# Nanobody substitutions against an RNA polymerase alpha C-terminal domain

The target was the RNA polymerase alpha subunit C-terminal domain-containing protein of Pedobacter frigiditerrae.

Target sequence: MEDYLIEDIKEFQVRTKNSLIMIGITHISNLACLSPRDLRFIYGIGKKGRKTILEFCLKNGIQLSEKDYYLDV

Starting nanobody, numbered sequentially along the chain: QVQLQESGGGLVQAGGSLRLSCAASGSISDRFIWTWYRQAPGKQREWVATMLPGGRKMYASSVEGRFTLSRDNAKNTVYLQMNSLKPEDTAVYYCNLNTMPSAYWGQGTQVTVSS

Modelled complex:
């Protein structure tokens, strides 16, 4: 599977693309770094954007992270 | 409201190290995404590193293995440890804190790496 750039994903709104890229999600493979919980906290991504991301991941076999860690103390 | 203060920049020789700090004041939750960007003169800003609320850390390929994120929850501060610095790392470094519905930026701290 090609690791496409987020900016080239036609299903995503421009706002969704820009918000993902801003936090370092530049390729579709980087989506696997996010948990479903993380999606709720990304500035610029609302309910529609989250649904679009989740549907894209399901369709393309991208599994989001199941891990939530507290940050280093 | 949240205010950010970056610190730790300075002049360092190539091969040296610096530790940047991004301290947040105000009400902070464990839901914030911490991101470092940098911008060199005449260049577009460049993503450097991100710390997700779930504890995952991501790094740009240009800095991976040399830069390390860490956090002190008691101080509401994120650190960027920068080792093996190169002249190409010279830039103003910005901290960004984001969560729905808000995003906050610091004013930046200058890092200059001499050859």
């Amino acid at each position: 599977m090609e690791d496409y750039l987020i900016e080239d994903i036609k299903e995503f709104q421009v706002r969704t693309k820009n918000s993902l890229i801003m936090i370092g999600i530049t390729h579709i493979s980087n989506l696997a770094c996010l948990s479903p919980r993380d999606l709720r906290f990304i500035y610029g991504i609302g309910k529609k954007g989250r649904k679009t991301i989740l549907e894209f991941c399901l369709k393309n076999g991208i599994q989001l992270s199941e891990k939530d860690y507290y940050l280093d103390v | 409201q949240v205010q950010l203060q970056e610190s730790g920049g300075g002049l360092v020789q190539a091969g040296g190290s610096l530790r940047l700090s991004c301290a947040a004041s105000g009400s902070i939750s464990d839901r914030f995404i911490w991101t470092w960007y940098r911008q060199a003169p005449g260049k577009q800003r460049e993503w450097v590193a991100t710390m997700l609320p779930g504890g995952r850390k991501m790094y740009a390929s240009s800095v991976e293995g040399r830069f390390t994120l860490s956090r002190d929850n008691a101080k509401n501060t994120v650190y960027l440890q920068m080792n093996s610095l190169k002249p190409e790392d010279t830039a103003v470094y910005y901290c960004n804190l984001n969560t729905m519905p808000s995003a906050y930026w610091g004013q930046g701290t200058q890092v200059t790496v001499s050859s």

All structures and binding outcomes here were predicted, and none came from experiment.

## 1. R31K, T50S, K57I

R31K, T50S and K57I lowered predicted affinity sharply relative to the starting design, the first parent. In CDR2, S50 kept the hydrogen bond to the backbone of target I23 but lost the packing against it, probably for want of threonine's methyl group. K31 in CDR1 still packed on target F41, and position 57 had no steady contact either way.

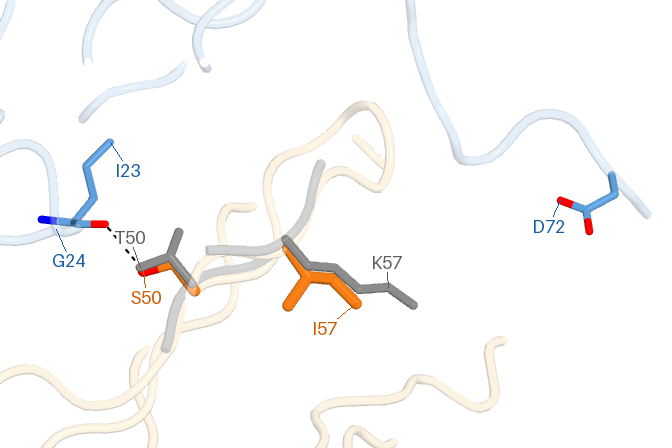
T50S and K57I near target I23, G24 and D72, with old side chains gray, new ones orange and target residues blue. Only one of the repeated predictions is pictured each time, with dashes for its possible hydrogen bonds; the discussion ignores those that don't recur across predictions.

## 2. I33T, T99V

The pair I33T and T99V was computed to be strongly unfavorable. In the parent, I33 of CDR1 packed on target I23 and I42, and T99 of CDR3 hydrogen-bonded to the backbone of target F41. Valine lacks threonine's hydroxyl, but the variant could not be placed reliably, so the cause stayed uncertain.

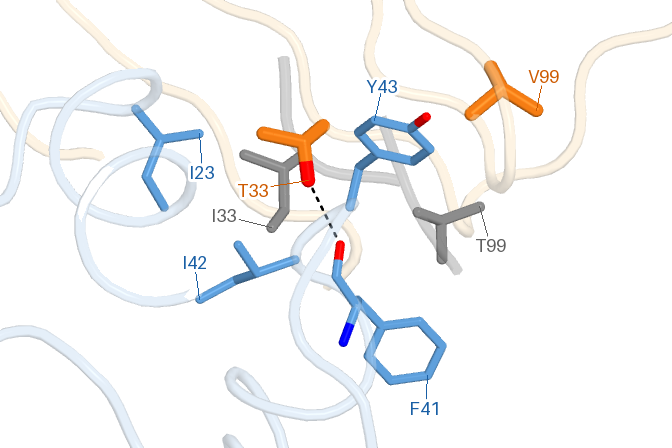
I33T and T99V with target I23, F41, I42 and Y43.

## 3. R31K, T50A

With R31K and T50A, predicted affinity fell steeply, and no dependable binding mode emerged. Alanine offers neither the hydroxyl nor the bulk that T50 presented to target I23. Because R31K accompanied both substitutions at position 50, their effects could not be separated.

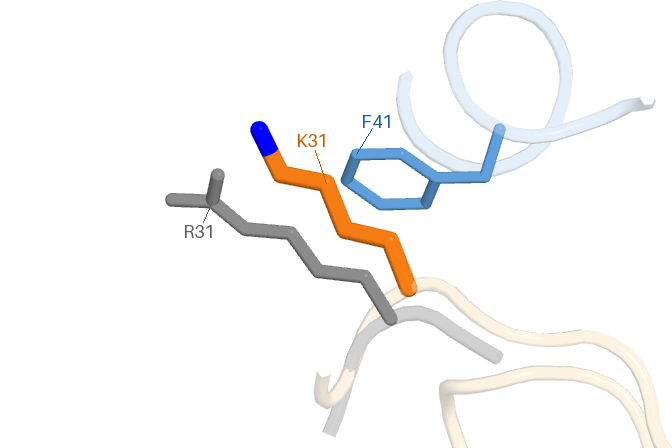
R31K beside target F41, with the variant overlaid on the parent's pose.

## 4. G54S, A103E

G54S with A103E was predicted to be beneficial, and this variant became the parent. G54 in CDR2 had made a backbone hydrogen bond with target Y69. S54 instead engaged target D38 through both backbone and side chain, while binder L52 and P53 gained packing on D38. A hydroxyl suits a carboxylate, which may explain the gain, although E103 in CDR3, packing on target Y43 as alanine had, could have contributed.

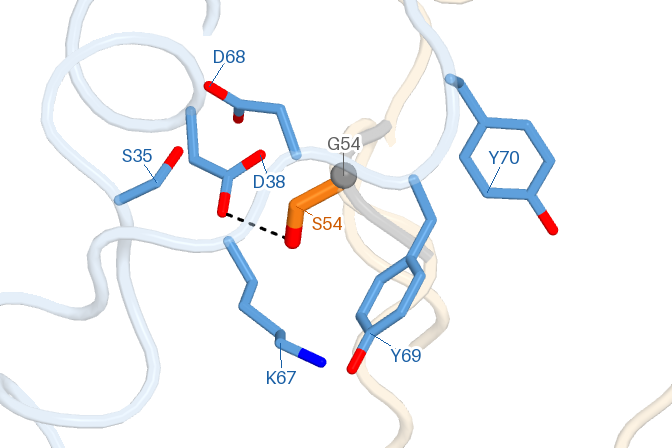
G54S among target S35, D38, K67, D68, Y69 and Y70.

## 5. I33T, L52Y

Combining I33T and L52Y was predicted to be highly deleterious. T33 retained only its packing on target I23. In CDR2, L52 had rested on target L34 and D38, whereas Y52 left D38, spread across I23, I25, C33 and L34, and hydrogen-bonded to the I23 backbone. The ring may have displaced its neighbors, since binder P53 lost its packing and M100 its backbone bond with target F41.

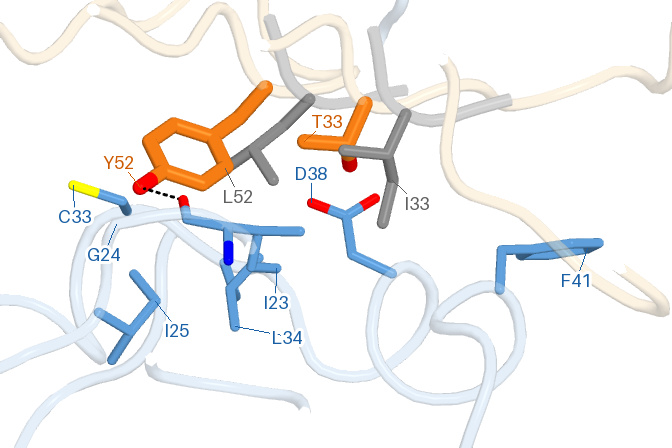
L52Y and I33T with target I23, I25, C33, L34, D38 and F41.

## 6. L52F, N98Q, M100L

Predicted affinity fell with L52F, N98Q and M100L. F52 added packing on target I23. In CDR3, Q98 preserved asparagine's packing and hydrogen bond at target Y43, but L100 exchanged methionine's contacts with target F41, I42 and Y43 for packing on R40. The parent's salt bridge from binder D30 to target R37 also disappeared, and binder R31 lay near that like charge.

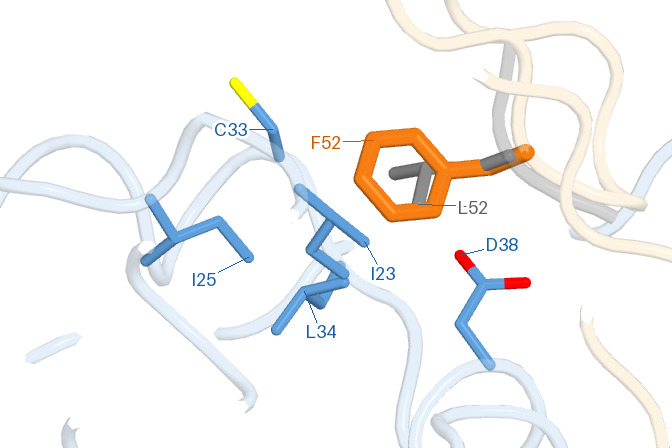
L52F with target I23, I25, C33, L34 and D38.

## 7. G55A, R56Y

The CDR2 substitutions G55A and R56Y were computed to be unfavorable. Y56 packed on target C33 as arginine had, and A55 lost glycine's faint contact with target Y69 and Y70. These small differences did not clearly explain the result.

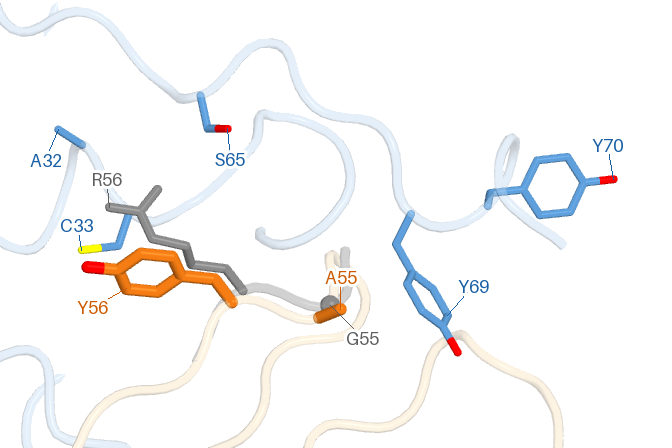
R56Y and G55A near target A32, C33, Y69 and Y70.

## 8. S54G, G55R

S54G together with G55R reduced predicted affinity. Restoring glycine removed the hydrogen bonds to target D38, and binder L52 and P53 no longer packed there. R55 found no lasting partner. Binder R56 gained a salt bridge to target D38, but binder D30 lost its bridge to target R37. The result was consistent with a useful role for S54, without isolating it.

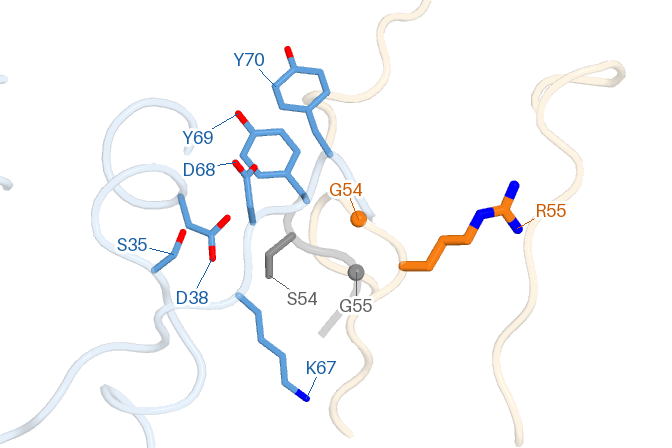
S54G and G55R near target S35, D38, K67, Y69 and Y70.

## 9. D30R, L52M

D30R and L52M brought a large fall in predicted affinity. M52 packed on target L34 and D38 as leucine had, though binder S54 lost its backbone bond to D38. The charge reversal in CDR1 was the likelier cause, as it replaced the salt-bridge partner of target R37 with another positive residue, which only grazed target Y70.

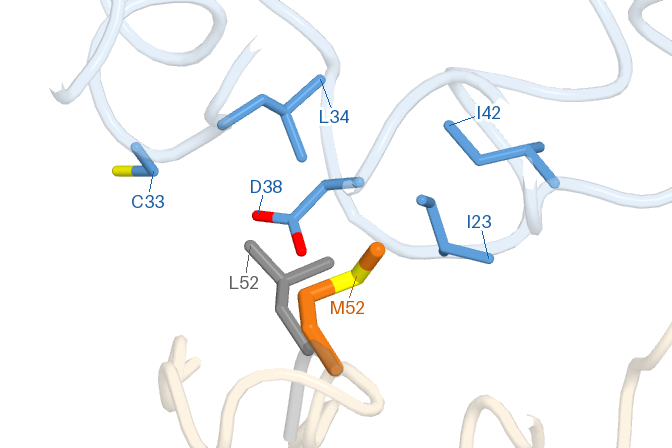
L52M with target I23, C33, L34, D38 and I42.

## 10. L52F, M100L

L52F with M100L was computed to be very unfavorable. F52 added contacts with target I23, I25 and C33, while L100 packed only on target F41 and lost the backbone bond to it. As in variant 5, a ring at position 52 touched more of the target without a better outcome. Variant 6 differed only by N98Q and lost less, suggesting that glutamine helped in this background.

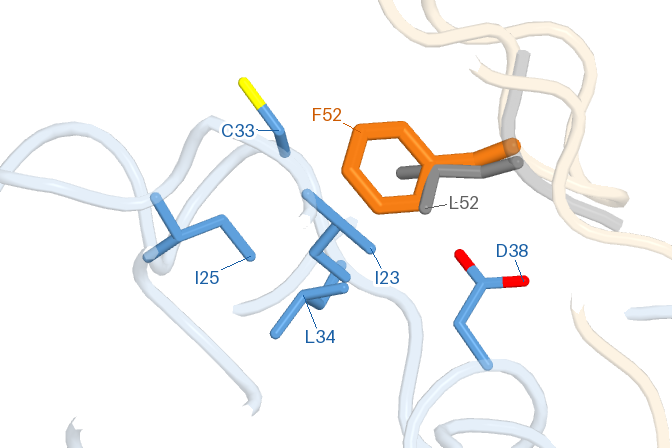
L52F among target I23, I25, C33, L34 and D38.

## 11. M100E, S102A

The CDR3 pair M100E and S102A was predicted to be neutral, and the parent was retained. E100 kept the backbone bond with target F41 and traded packing on target I42 and Y43 for a hydrogen bond to the G44 backbone, perhaps an even exchange. Position 102 only brushed target Y43 in either form.

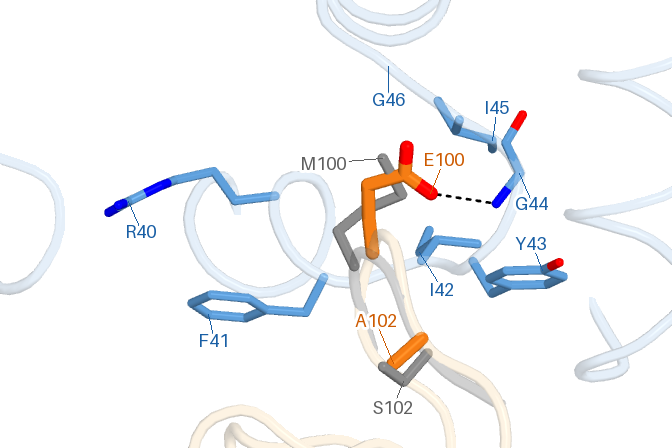
M100E and S102A along target R40 to G46.

## 12. G55N, S102Y

G55N and S102Y were together predicted to be deleterious. N55 had no stable contact, and Y102 remained at the fringe of target Y43. Binder P53 lost its packing on target D38, and binder M100 shifted from target I42 toward F41, so the cost may have been indirect.

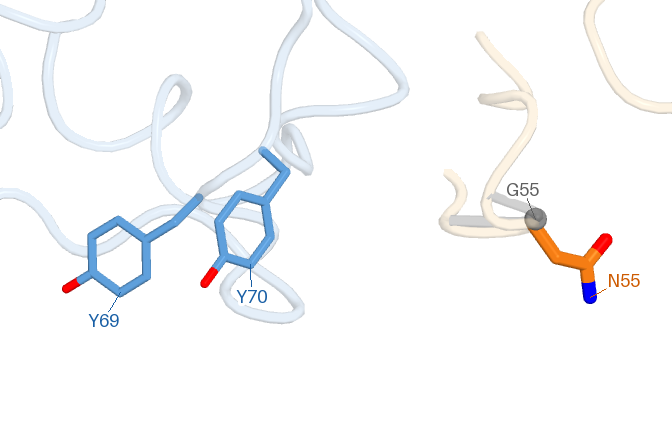
G55N near target Y69 and Y70.

## 13. R31D, N98Q, P101N

Predicted affinity rose with R31D, N98Q and P101N, making this variant the new parent. D31 still packed on target F41 and took over the salt bridge to target R37 from binder D30. Replacing a positive charge with a negative one beside that arginine plausibly helped, though the substitutions were not tested singly. Q98 kept the contacts with target Y43, and N101, like proline, scarcely reached it. Binder M100 lost its backbone bond to target F41 and its packing on I42.

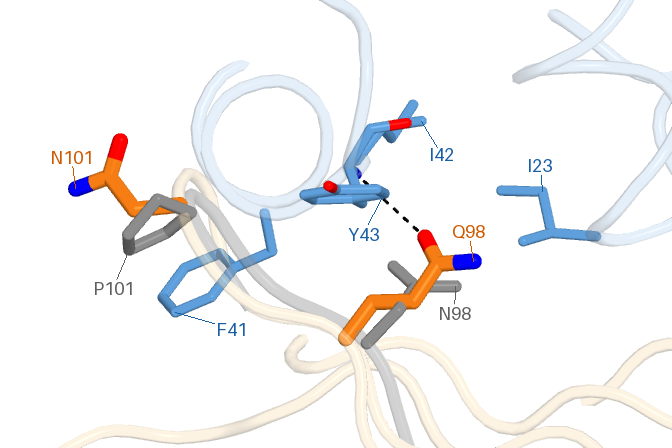
N98Q and P101N with target I23, F41, I42 and Y43.

## 14. I33T, R56A

I33T with R56A was computed to be favorable, and both were carried into the next parent. T33 kept packing on target I23 and replaced packing on F41 and I42 with a hydrogen bond to the F41 backbone, which isoleucine's side chain cannot form. A56 largely withdrew from target C33, and binder S54 gained packing on target K67. I33T had also appeared in the much poorer variants 2 and 5, so either its partners there were responsible or its effect depended on context.

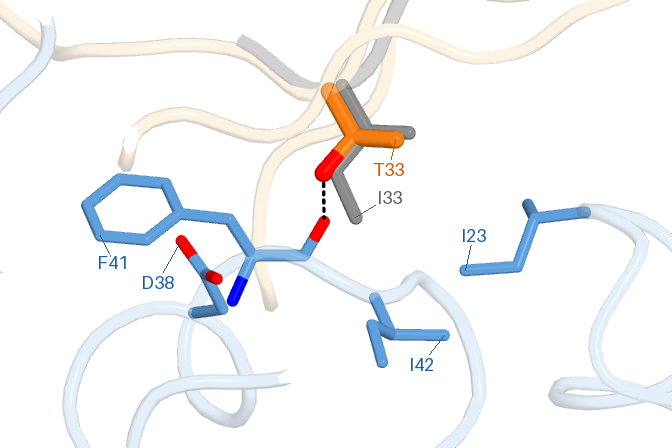
I33T with target I23, D38, F41 and I42.

## 15. G55E, T99K

G55E and T99K left predicted affinity essentially unchanged and were not kept. E55 lay only marginally against target K67, without a salt bridge. K99 packed on target F41, which T99 had by then only skimmed, and binder M100 gained contacts with target G44 and G46, with no evident net benefit.

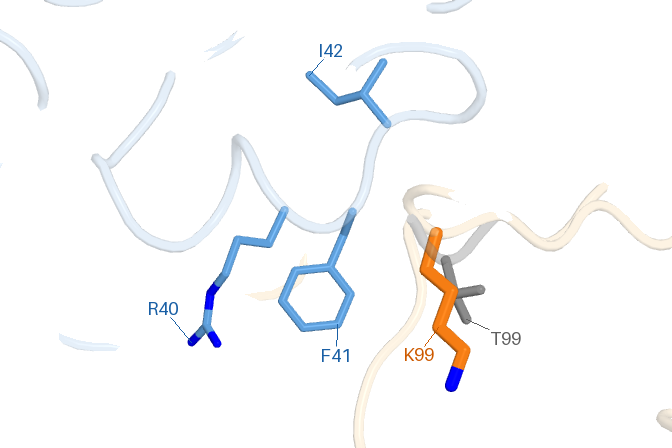
T99K beside target R40, F41 and I42.

## 16. L52M, E103D

L52M plus E103D was predicted to be neutral, so the parent stayed. Flexible M52 kept its packing on target L34 and D38 and also reached I23 and I42, while D103 packed on target Y43 like glutamate. This tolerance of methionine pointed further toward D30R as the problem in variant 9, although the parents differed.

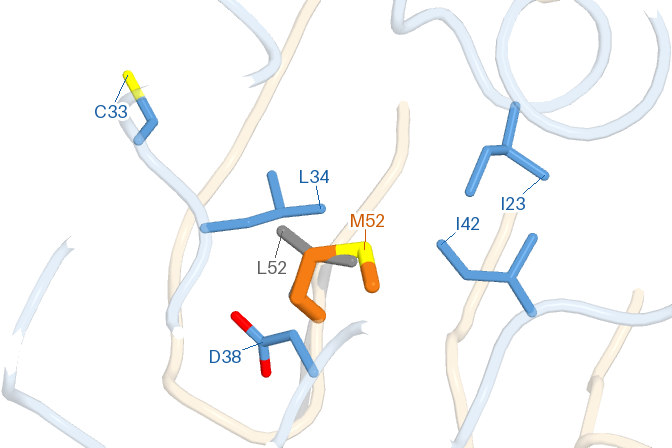
L52M among target I23, C33, L34, D38 and I42.

## 17. T33S, T35E, E103G

T33S, T35E and E103G were computed to be strongly unfavorable, and the variant had no trustworthy placement on the target. The substitutions removed a methyl group next to target I23, introduced a charge in CDR1 near hydrophobic target M22 and I23, and deleted the side chain resting on target Y43. Any of these could have contributed.

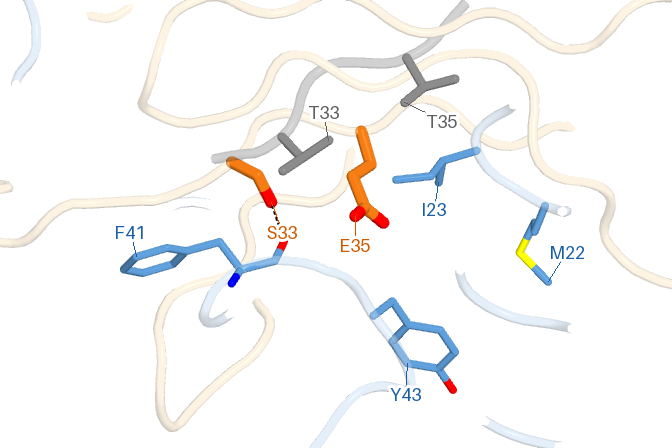
T33S and T35E with target M22, I23, F41 and Y43.

## What the predictions favor

Variant 14 was the best design overall, carrying R31D, I33T, G54S, R56A, N98Q, P101N and A103E. Its modelled interface was confident, and its predicted affinity was far above that of the start.

Final sequence: QVQLQESGGGLVQAGGSLRLSCAASGSISDDFTWTWYRQAPGKQREWVATMLPSGAKMYASSVEGRFTLSRDNAKNTVYLQMNSLKPEDTAVYYCNLQTMNSEYWGQGTQVTVSS

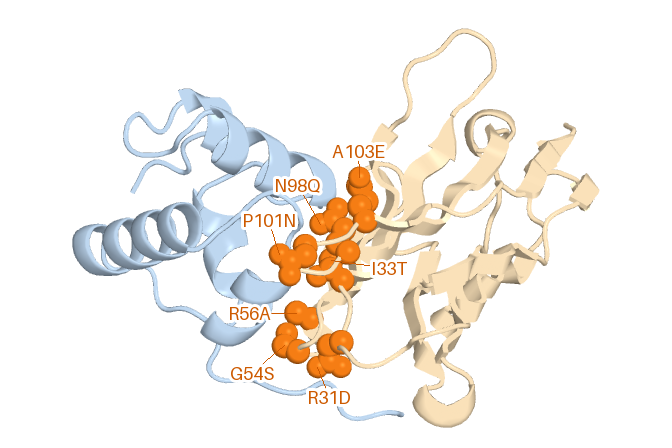
The final complex, with the target pale blue, the binder pale orange and side chains that differ from the start as orange spheres.

The predictions favored a binder that paired hydrophobic packing with hydrogen bonds to the target's backbone. Framework Y37 and W47, with T50 and T33, covered target M22, I23 and G24, and threonine supplied both a methyl group and a hydroxyl. A flexible or branched aliphatic residue at binder position 52, methionine or leucine, suited target L34, with binder M58 on target I25 and C33.

Target R37 favored an acidic partner at binder position 30 or 31, and target D38 a small hydrogen-bond donor at position 54. Binder D31, T33 and P53 surrounded target F41, while an amide at position 98 and an acidic residue at 103 suited target Y43. Binder M51, P53 and R71 also engaged target Y70.

The predictions argued against aromatic rings at binder position 52, leucine at 100, shrinking T50, and positive charge near target R37. No variant replacing binder G55 improved on its parent. Since every variant combined substitutions, these preferences remained inferences.